# A nanobody against RluF

Target, the bacterial dual-specificity RNA pseudouridine synthase RluF: MTLSEPVRLSKRMAELGLCSRREADVYIENGWVRVNGTPAVLGQKVSPNDRIDLDKRAHQQQAQRVTILLNKPVGFVSGQPEKNYRAAAELISEANRWQGDHSRIDFQPQHLRGLAPAGRLDIDSVGLLVLTQDGRIAKQLIGEHSNSEKEYLVRVRGNLSEQGLALLNHGLSLDGEALRPAKVTWQNADQLRFILKQGKKRQIRRMCELVGLRVVGLKRVRIGRVRLGNLPEGQWRYLAPNERF

Starting nanobody: EVQLVESGGGVVQPGRSLRLSCAASGFTLWIHIMHWVRQAPGKGLEWIGNIFPGGGTNYNPSLKSLVTISRDDSTNTLYLQMNSLRAEDTAIYYCARLGGWISELRDIRALGYWGKGTLVTVSS

Computed backbone of the complex, before any changes:
């Protein structure tokens, strides 16, 4: 519930789910946003009852944005390339598109513009990486108030006590901050299944270290309702139009 | 089906050079970290090195000056160049790929796909 105090128009647009905050600034600058029928200006503040309308061109840009699901192999970086390491985004080419992609989206070169990771995987982690042109999806998955579940399969070495397993579920701290509860169970003799709603740097590896385990493999298999499924390593597909995280 | 087939082994004189090949099929070589491993008679497996998708290489420090790993993406082939060969380099040489979603990059226990190997004998 919004108090009566005005907030920046771009923040309000993001709160209403119209676009990302950065996108809102661009649309406002282009003259594509009206507040109560009047063209908006950058930095404008609005009240909760103000009507915000997007120009058809802003709607069209939002509708054309794509989100891509990649099964990232070990050895690729999620962000910018470093030294001799290639970026995961380099795998997003027409040739690497999974033949099982049933989204019916035609590949277009503009789908590569502004394609940014919405969440990270370490260079030595495998699995589901989301790359998106849609700032709303980025906010949903990695925004300050994100509540999206992330599910991992984790191969471990070492001995885990019942107390250690309880701590993995709740009771550990990283960087002086108590971790949110997780769901951690044995998948089989040497694999744990982690479900987290947060993602601190190398979090699973550091949690395992605190309880005497060494991580030898880490694979993200789900984000929210979207599963990696049969998507082969190194290949990608579009998020289908009706698919939601 | 993932297959790795090494070739180029044989008998060579000490001091000579040899290049081994590893033909990969059933997967795209360049998107995976690829490894070379050898086993001398009566000894355990010895990691030689690897090559990353970006072309970066890491080597066993004891072998670093003697070997070079490269690949040819157009032929889906991995190479091991060995120089100044010595009798102690006699071994079966394997190319290998990490198993599934294993992330231990220098631990030979993490290698899940192996070729059958090629024998190199360094002898007068």
């Amino acid at each position: 519930m919004t108090l009566s105090e005005p907030v920046r128009l771009s923040k309000r647009m993001a709160e209403l789910g119209l676009c990302s905050r950065r996108e809102a600034d661009v649309y406002i600058e282009n003259g594509w946003v009206r507040v109560n029928g009047t063209p908006a200006v950058l930095g404008q503040k609005v009240s909760p009852n103000d009507r915000i309308d997007l120009d058809k061109r802003a709607h069209q840009q939002q509708a054309q944005r794509v989100t891509i699901l990649l099964n990232k192999p070990v050895g690729f970086v999620s962000g910018q390339p470093e030294k001799n390491y290639r970026a995961a985004a380099e795998l997003i080419s027409e040739a690497n598109r999974w033949q099982g992609d049933h989204s019916r989206i035609d590949f277009q070169p503009q789908h590569l513009r502004g394609l940014a990771p919405a969440g990270r995987l370490d260079i030595d982690s495998v699995g589901l990486l989301v790359l998106t042109q849609d700032g709303r999806i980025a906010k949903q998955l990695i925004g300050e108030h994100s509540n999206s579940e992330k599910e991992y399969l984790v191969r471990v070495r070492g001995n885990l006590s019942e107390q250690g397993l309880a701590l993995l579920n709740h009771g550990l701290s990283l960087d002086g901050e108590a971790l949110r509860p997780a769901k951690v169970t044995w998948q089989n003799a040497d694999q744990l299944r982690f479900i987290l709603k947060q993602g601190k740097k190398r979090q699973i590896r550091r949690m395992c270290e605190l309880v005497g385990l060494r991580v030898v493999g880490l694979k993200r298999v789900r984000i929210g309702r979207v599963r990696l499924g049969n998507l082969p390593e190194g290949q990608w597909r579009y998020l289908a139009p009706n698919e939601r995280f | 089906e993932v297959q790795l087939v090494e070739s180029g082994g044989g008998v060579v004189q000490p001091g000579r050079s040899l290049r081994l090949s590893c033909a990969a099929s059933g997967f795209t070589l360049w998107i995976h970290i690829m490894h070379w491993v050898r086993q001398a008679p009566g000894k355990g497996l010895e990691w030689i090195g690897n090559i990353f998708p970006g072309g970066g290489t890491n080597y066993n420090p004891s072998l670093k000056s003697l070997v070079t790993i490269s690949r040819d993406d157009s032929t889906n082939t991995l190479y091991l160049q060995m120089n100044s060969l010595r009798a102690e380099d006699t071994a079966i040489y394997y190319c290998a790929r990490l198993g599934g979603w294993i992330s231990e990059l220098r631990d030979i226990r993490a290698l899940g796909y192996w070729g059958k190997g090629t024998l190199v004998t360094v002898s007068s």

The site includes target loop residues Val74 to Phe76 and Tyr85, which meet the binder's CDR1 and CDR2, and strand residues around Arg155 and Val216, which meet CDR3. Numbering is sequential along each chain. All structures and binding effects here are computed, not measured. Each candidate modifies the best design so far and is compared with it.

## CDR3 and the target strands

Binder Ser103 lies against target Asp124 and hydrogen-bonds to the backbones of Asp124 and Val216. What does S103D do?

Result: It is predicted to weaken binding greatly, and no reliable bound arrangement emerges. A carboxylate probably fits poorly beside acidic Asp124 and backbone oxygens.

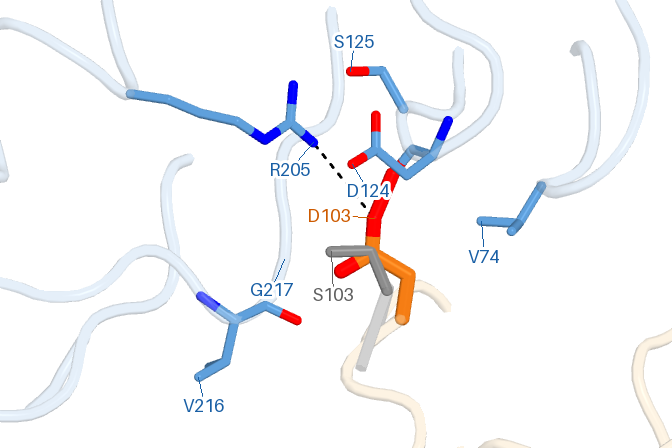
S103D near target Asp124 and Val216, with the old side chain gray, the new one orange and target residues blue. The close-ups each come from a single predicted structure, whose polar contacts are dashed; the discussion ignores those that don't recur across predictions.

Binder Trp101 touches target Val126, Leu153 to Arg155, Gln191 and Gly217 to Lys219, while binder Ile102 only grazes the surface. How does W101N/I102W fare?

Result: Predicted binding weakens. Asn101 hydrogen-bonds to target Gln191 and the strand backbone, and Trp102 meets target Arg155 and Val216. These contacts may not repay the loss of Trp101's broad ring.

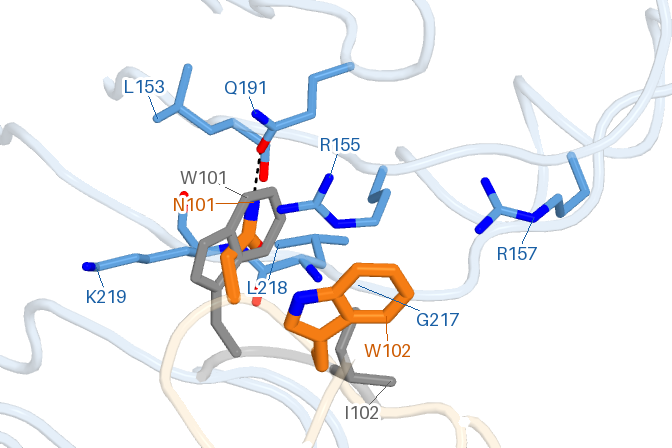
W101N/I102W with target Leu153, Arg155, Gln191 and Lys219.

Binder Leu98 just reaches target Val74. What follows from L98V?

Result: Predicted binding is essentially unchanged, and leucine stays. Valine makes no lasting contact, suggesting that the original touch contributes little.

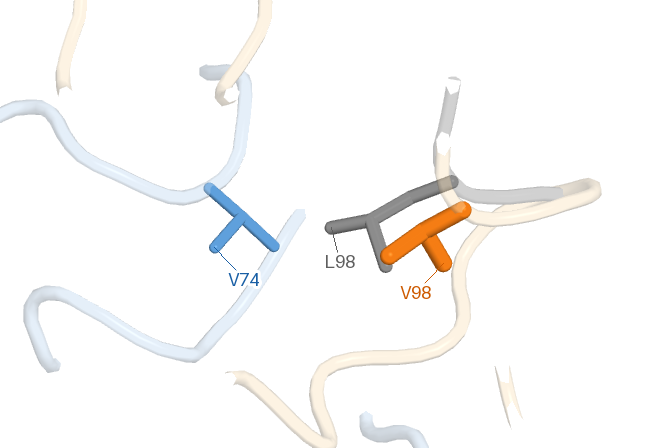
L98V beside target Val74.

## Around target Glu233 and Arg155

Binder His32 brushes target Glu233, and binder Gly100 has no stable partner. What happens with H32K/G100Y?

Result: The pair is predicted to strengthen binding and is kept. Lys32 forms a salt bridge with Glu233, while Tyr100 hydrogen-bonds to target Asn71 and rests against Val126, Lys219 and Glu233. Charge pairing, added surface coverage or both could be responsible.

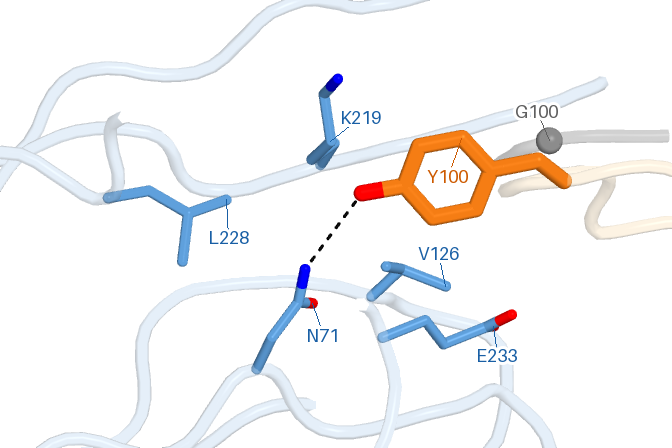
G100Y among target Asn71, Val126, Lys219 and Glu233.

Binder Ile102 now leans on target Arg155. How does I102L compare?

Result: This replacement is predicted to weaken binding. Leucine only skims target Val74, Arg155 and Val216, and binder Tyr100 loses target Val126. Since the side chains are isomers, shape is the likely cause.

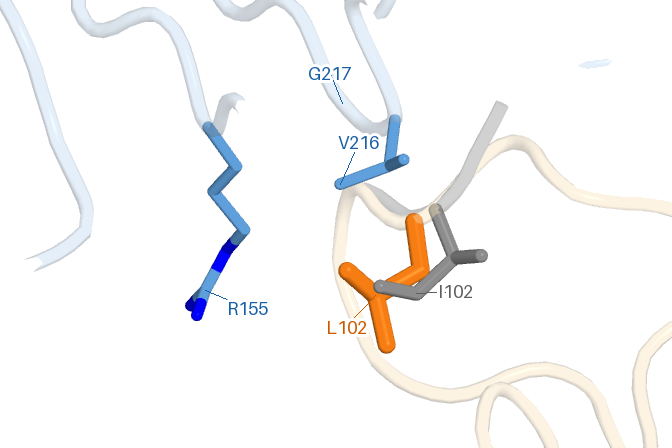
I102L near target Arg155, Val216 and Gly217.

With binder Ile102 still against target Arg155, what does I102Y do?

Result: Predicted binding strengthens, and tyrosine is carried forward. It keeps the Arg155 contact, where a flat ring may suit the flat guanidinium group. Elsewhere, binder Ile31 and Leu98 gain contacts with target Leu91 and Val74 respectively, although binder Arg109 approaches the like charge of target Arg157.

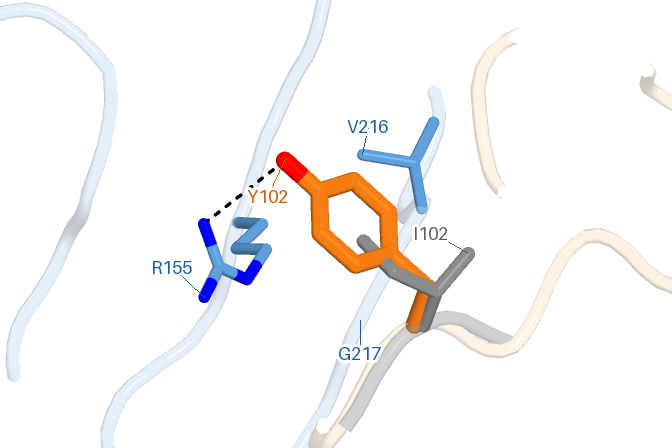
I102Y near target Arg155, Val216 and Gly217.

## The target loops and neighboring surfaces

Binder Phe52 covers target Gly75 and Tyr85, while binder Tyr100 engages target Asn71, Val126, Lys219 and Glu233. What is expected of F52Q/Y100G?

Result: A large weakening of binding is predicted. Gln52 retains only Tyr85 and Gly100 scarcely reaches Glu233, though binder Tyr102 gains target Val216. Losing Tyr100's ring and hydrogen bond is a plausible cause, but neither replacement is tested alone.

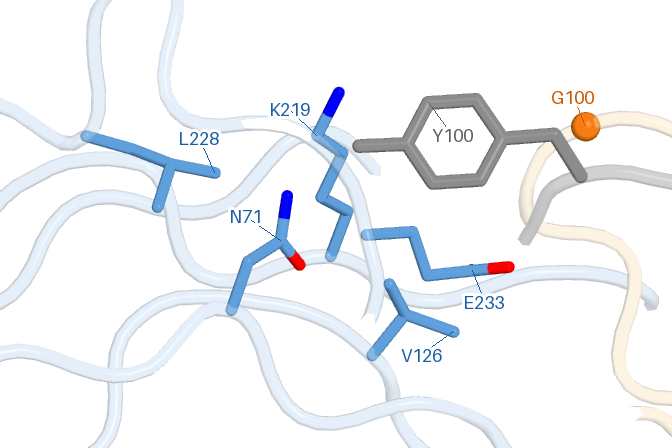
Y100G among target Asn71, Val126, Lys219 and Glu233.

Binder Phe52 touches target Gly75 and Tyr85, and binder Ser103 contacts target Asp124 while pairing backbones with Val216. How does F52Y/S103Y fare?

Result: This candidate is predicted to weaken binding sharply. Those contacts persist and Tyr103 adds target Val74, but binder Ile31 and Leu98 lose target Leu91 and Val74. The contacts do not readily explain so large a drop; bulk at position 103 may shift the binder.

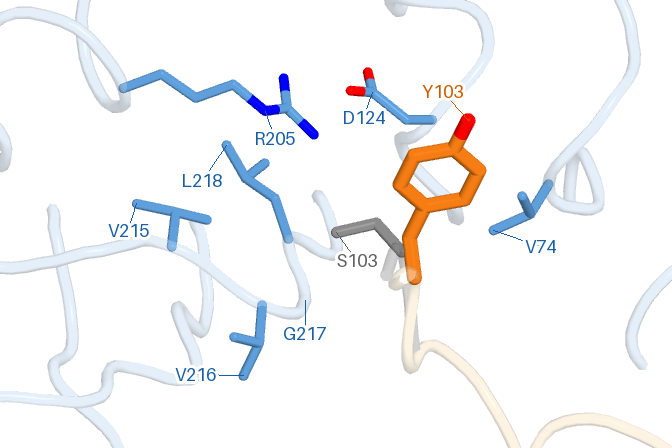
S103Y with target Val74, Asp124 and Val216.

Binder Lys32 pairs with target Glu233, and binder Phe52 still sits against target Gly75 and Tyr85. What about K32R/F52K?

Result: Binding is expected to weaken. Arg32 keeps the salt bridge and adds packing and a hydrogen bond to Glu233's backbone, whereas Lys52 hardly reaches Tyr85. The loss at position 52 may outweigh any gain at 32.

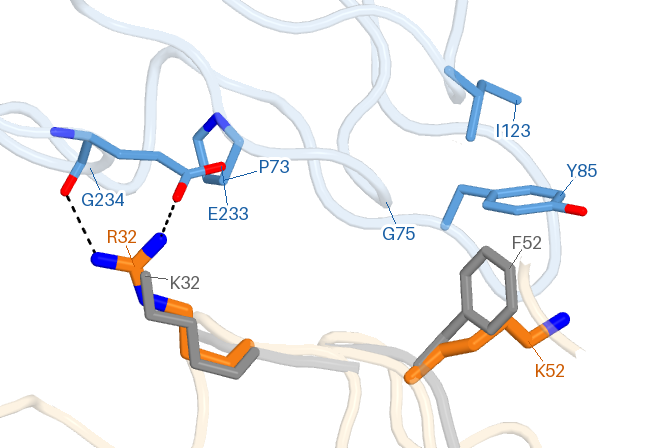
K32R/F52K with target Gly75, Tyr85 and Glu233.

Binder Leu98 contacts target Val74, and binder Tyr100 spans target Asn71, Val126, Lys219 and Glu233. What does L98I/Y100H do?

Result: Together they are predicted to weaken binding. Ile98 has no persistent contact, and His100 makes only a hydrogen bond from its backbone to target Arg155. Lost packing at either position could account for this.

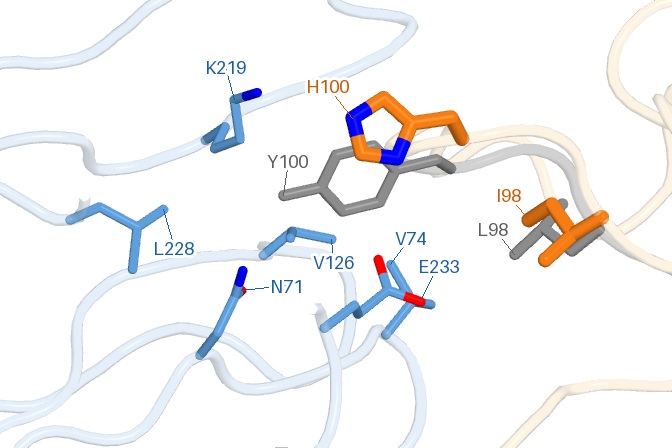
L98I/Y100H with target Asn71, Val74, Lys219 and Glu233.

Binder Trp30 lies across target Phe76, Arg86 and Leu91. Binder Glu104 forms a salt bridge with target Arg214 and touches Val216. How does W30D/E104W compare?

Result: Predicted binding stays about level, and the pair is not adopted. Asp30's backbone hydrogen-bonds to Arg86, Trp104 settles against target Val74 and Asp124, and binder Ile31 trades target Leu91 for Glu233. Gains may offset losses, or both positions may be tolerant.

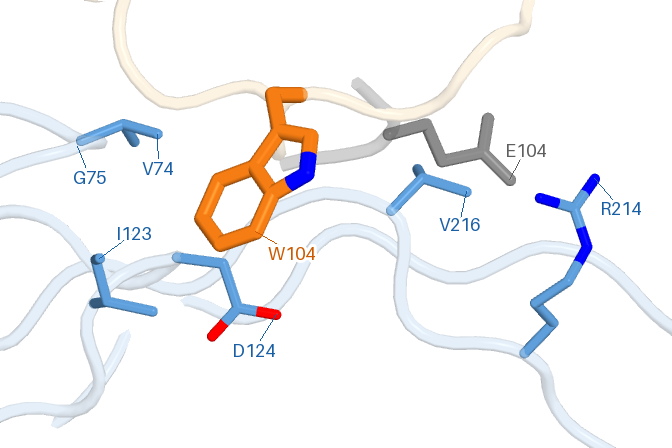
E104W with target Val74, Asp124, Arg214 and Val216.

Binder Ile33 touches target Val74, and binder Phe52 meets target Gly75 and Tyr85. What follows from I33Y/F52Q?

Result: The candidate is predicted to strengthen binding and becomes the best design so far. Tyr33 covers Val74 and Gly75, Gln52 hydrogen-bonds to the backbone of target Asn84, and binder Lys32 adds packing against target Glu233. Tyrosine may take over Gly75 while glutamine finds a polar partner. F52Q also appeared with Y100G, so it cannot be judged apart from its companion.

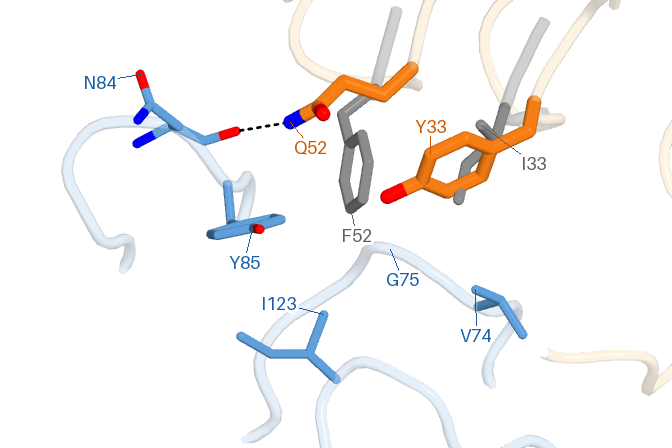
I33Y/F52Q with target Val74, Gly75, Asn84 and Tyr85.

## Beside target Arg155 and Asn84

Binder Tyr102 now both touches and hydrogen-bonds to target Arg155, while binder Leu105 grazes target Val74. What happens with Y102D/L105F?

Result: Predicted binding weakens greatly. Asp102 forms a salt bridge with Arg155 and Phe105 meets target Val74 and Asp124, while, among other shifts, binder Trp30 loses target Arg86. Charge pairing may be a poor substitute for the ring, or Phe105 may disturb the loop.

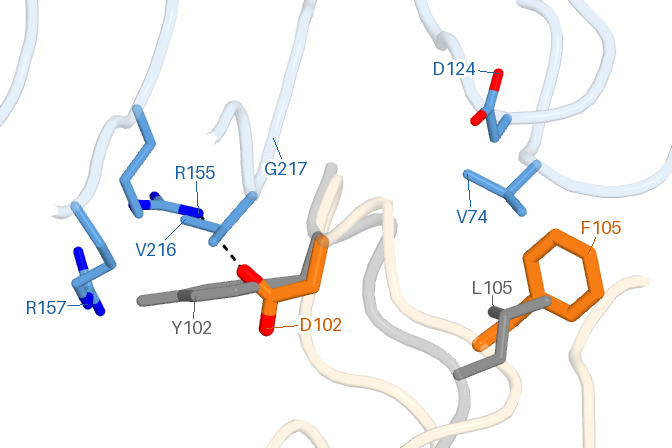
Y102D/L105F with target Val74, Asp124 and Arg155.

Binder Gly56 has no consistent target contact. What does G56S do?

Result: Little changes in predicted binding, so glycine remains. Serine merely brushes target Asn84, probably too lightly to matter.

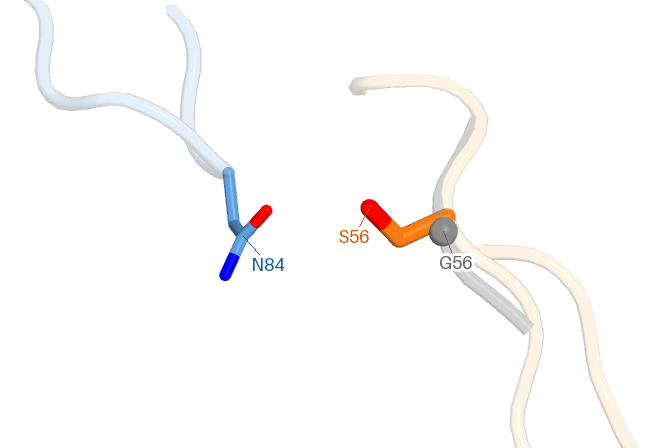
G56S beside target Asn84.

## The whole interface

The best design overall carries H32K/I33Y/F52Q/G100Y/I102Y. Its interface is modelled with confidence, and it is predicted to bind far more strongly than the starting nanobody.

Final sequence: EVQLVESGGGVVQPGRSLRLSCAASGFTLWIKYMHWVRQAPGKGLEWIGNIQPGGGTNYNPSLKSLVTISRDDSTNTLYLQMNSLRAEDTAIYYCARLGYWYSELRDIRALGYWGKGTLVTVSS

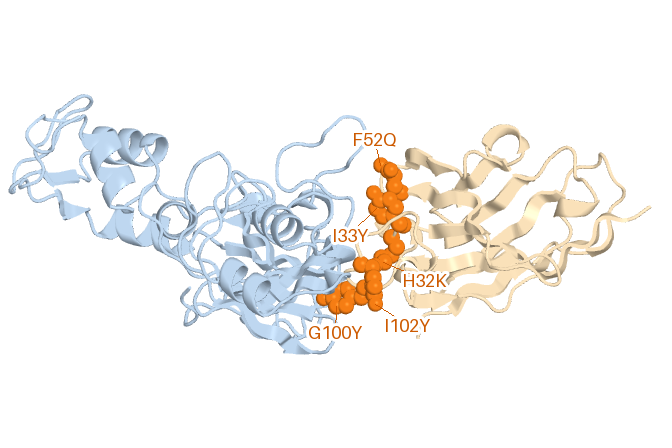
The final complex, with the target pale blue, the binder pale orange and side chains that differ from the start as orange spheres.

The predictions favor an aromatic run in the binder's CDR3: Tyr100 by target Asn71 and Lys219, Trp101 across the strands, and Tyr102 against target Arg155. Next to these they favor small, neutral Ser103, bonded to the backbone of target Val216. In the other binder loops they favor a positive residue at 32 facing target Glu233, and Tyr33 over target Val74 and Gly75 together with polar Gln52 near target Asn84.

They argue directly against aspartate at binder position 103 and leucine at 102. Less certainly, because the replacements come in pairs, they disfavor smaller residues at 100 and 101, aspartate at 102, bulk at 103 and lysine at 52. On this surface, a new hydrogen bond or salt bridge does not reliably make up for lost aromatic contact.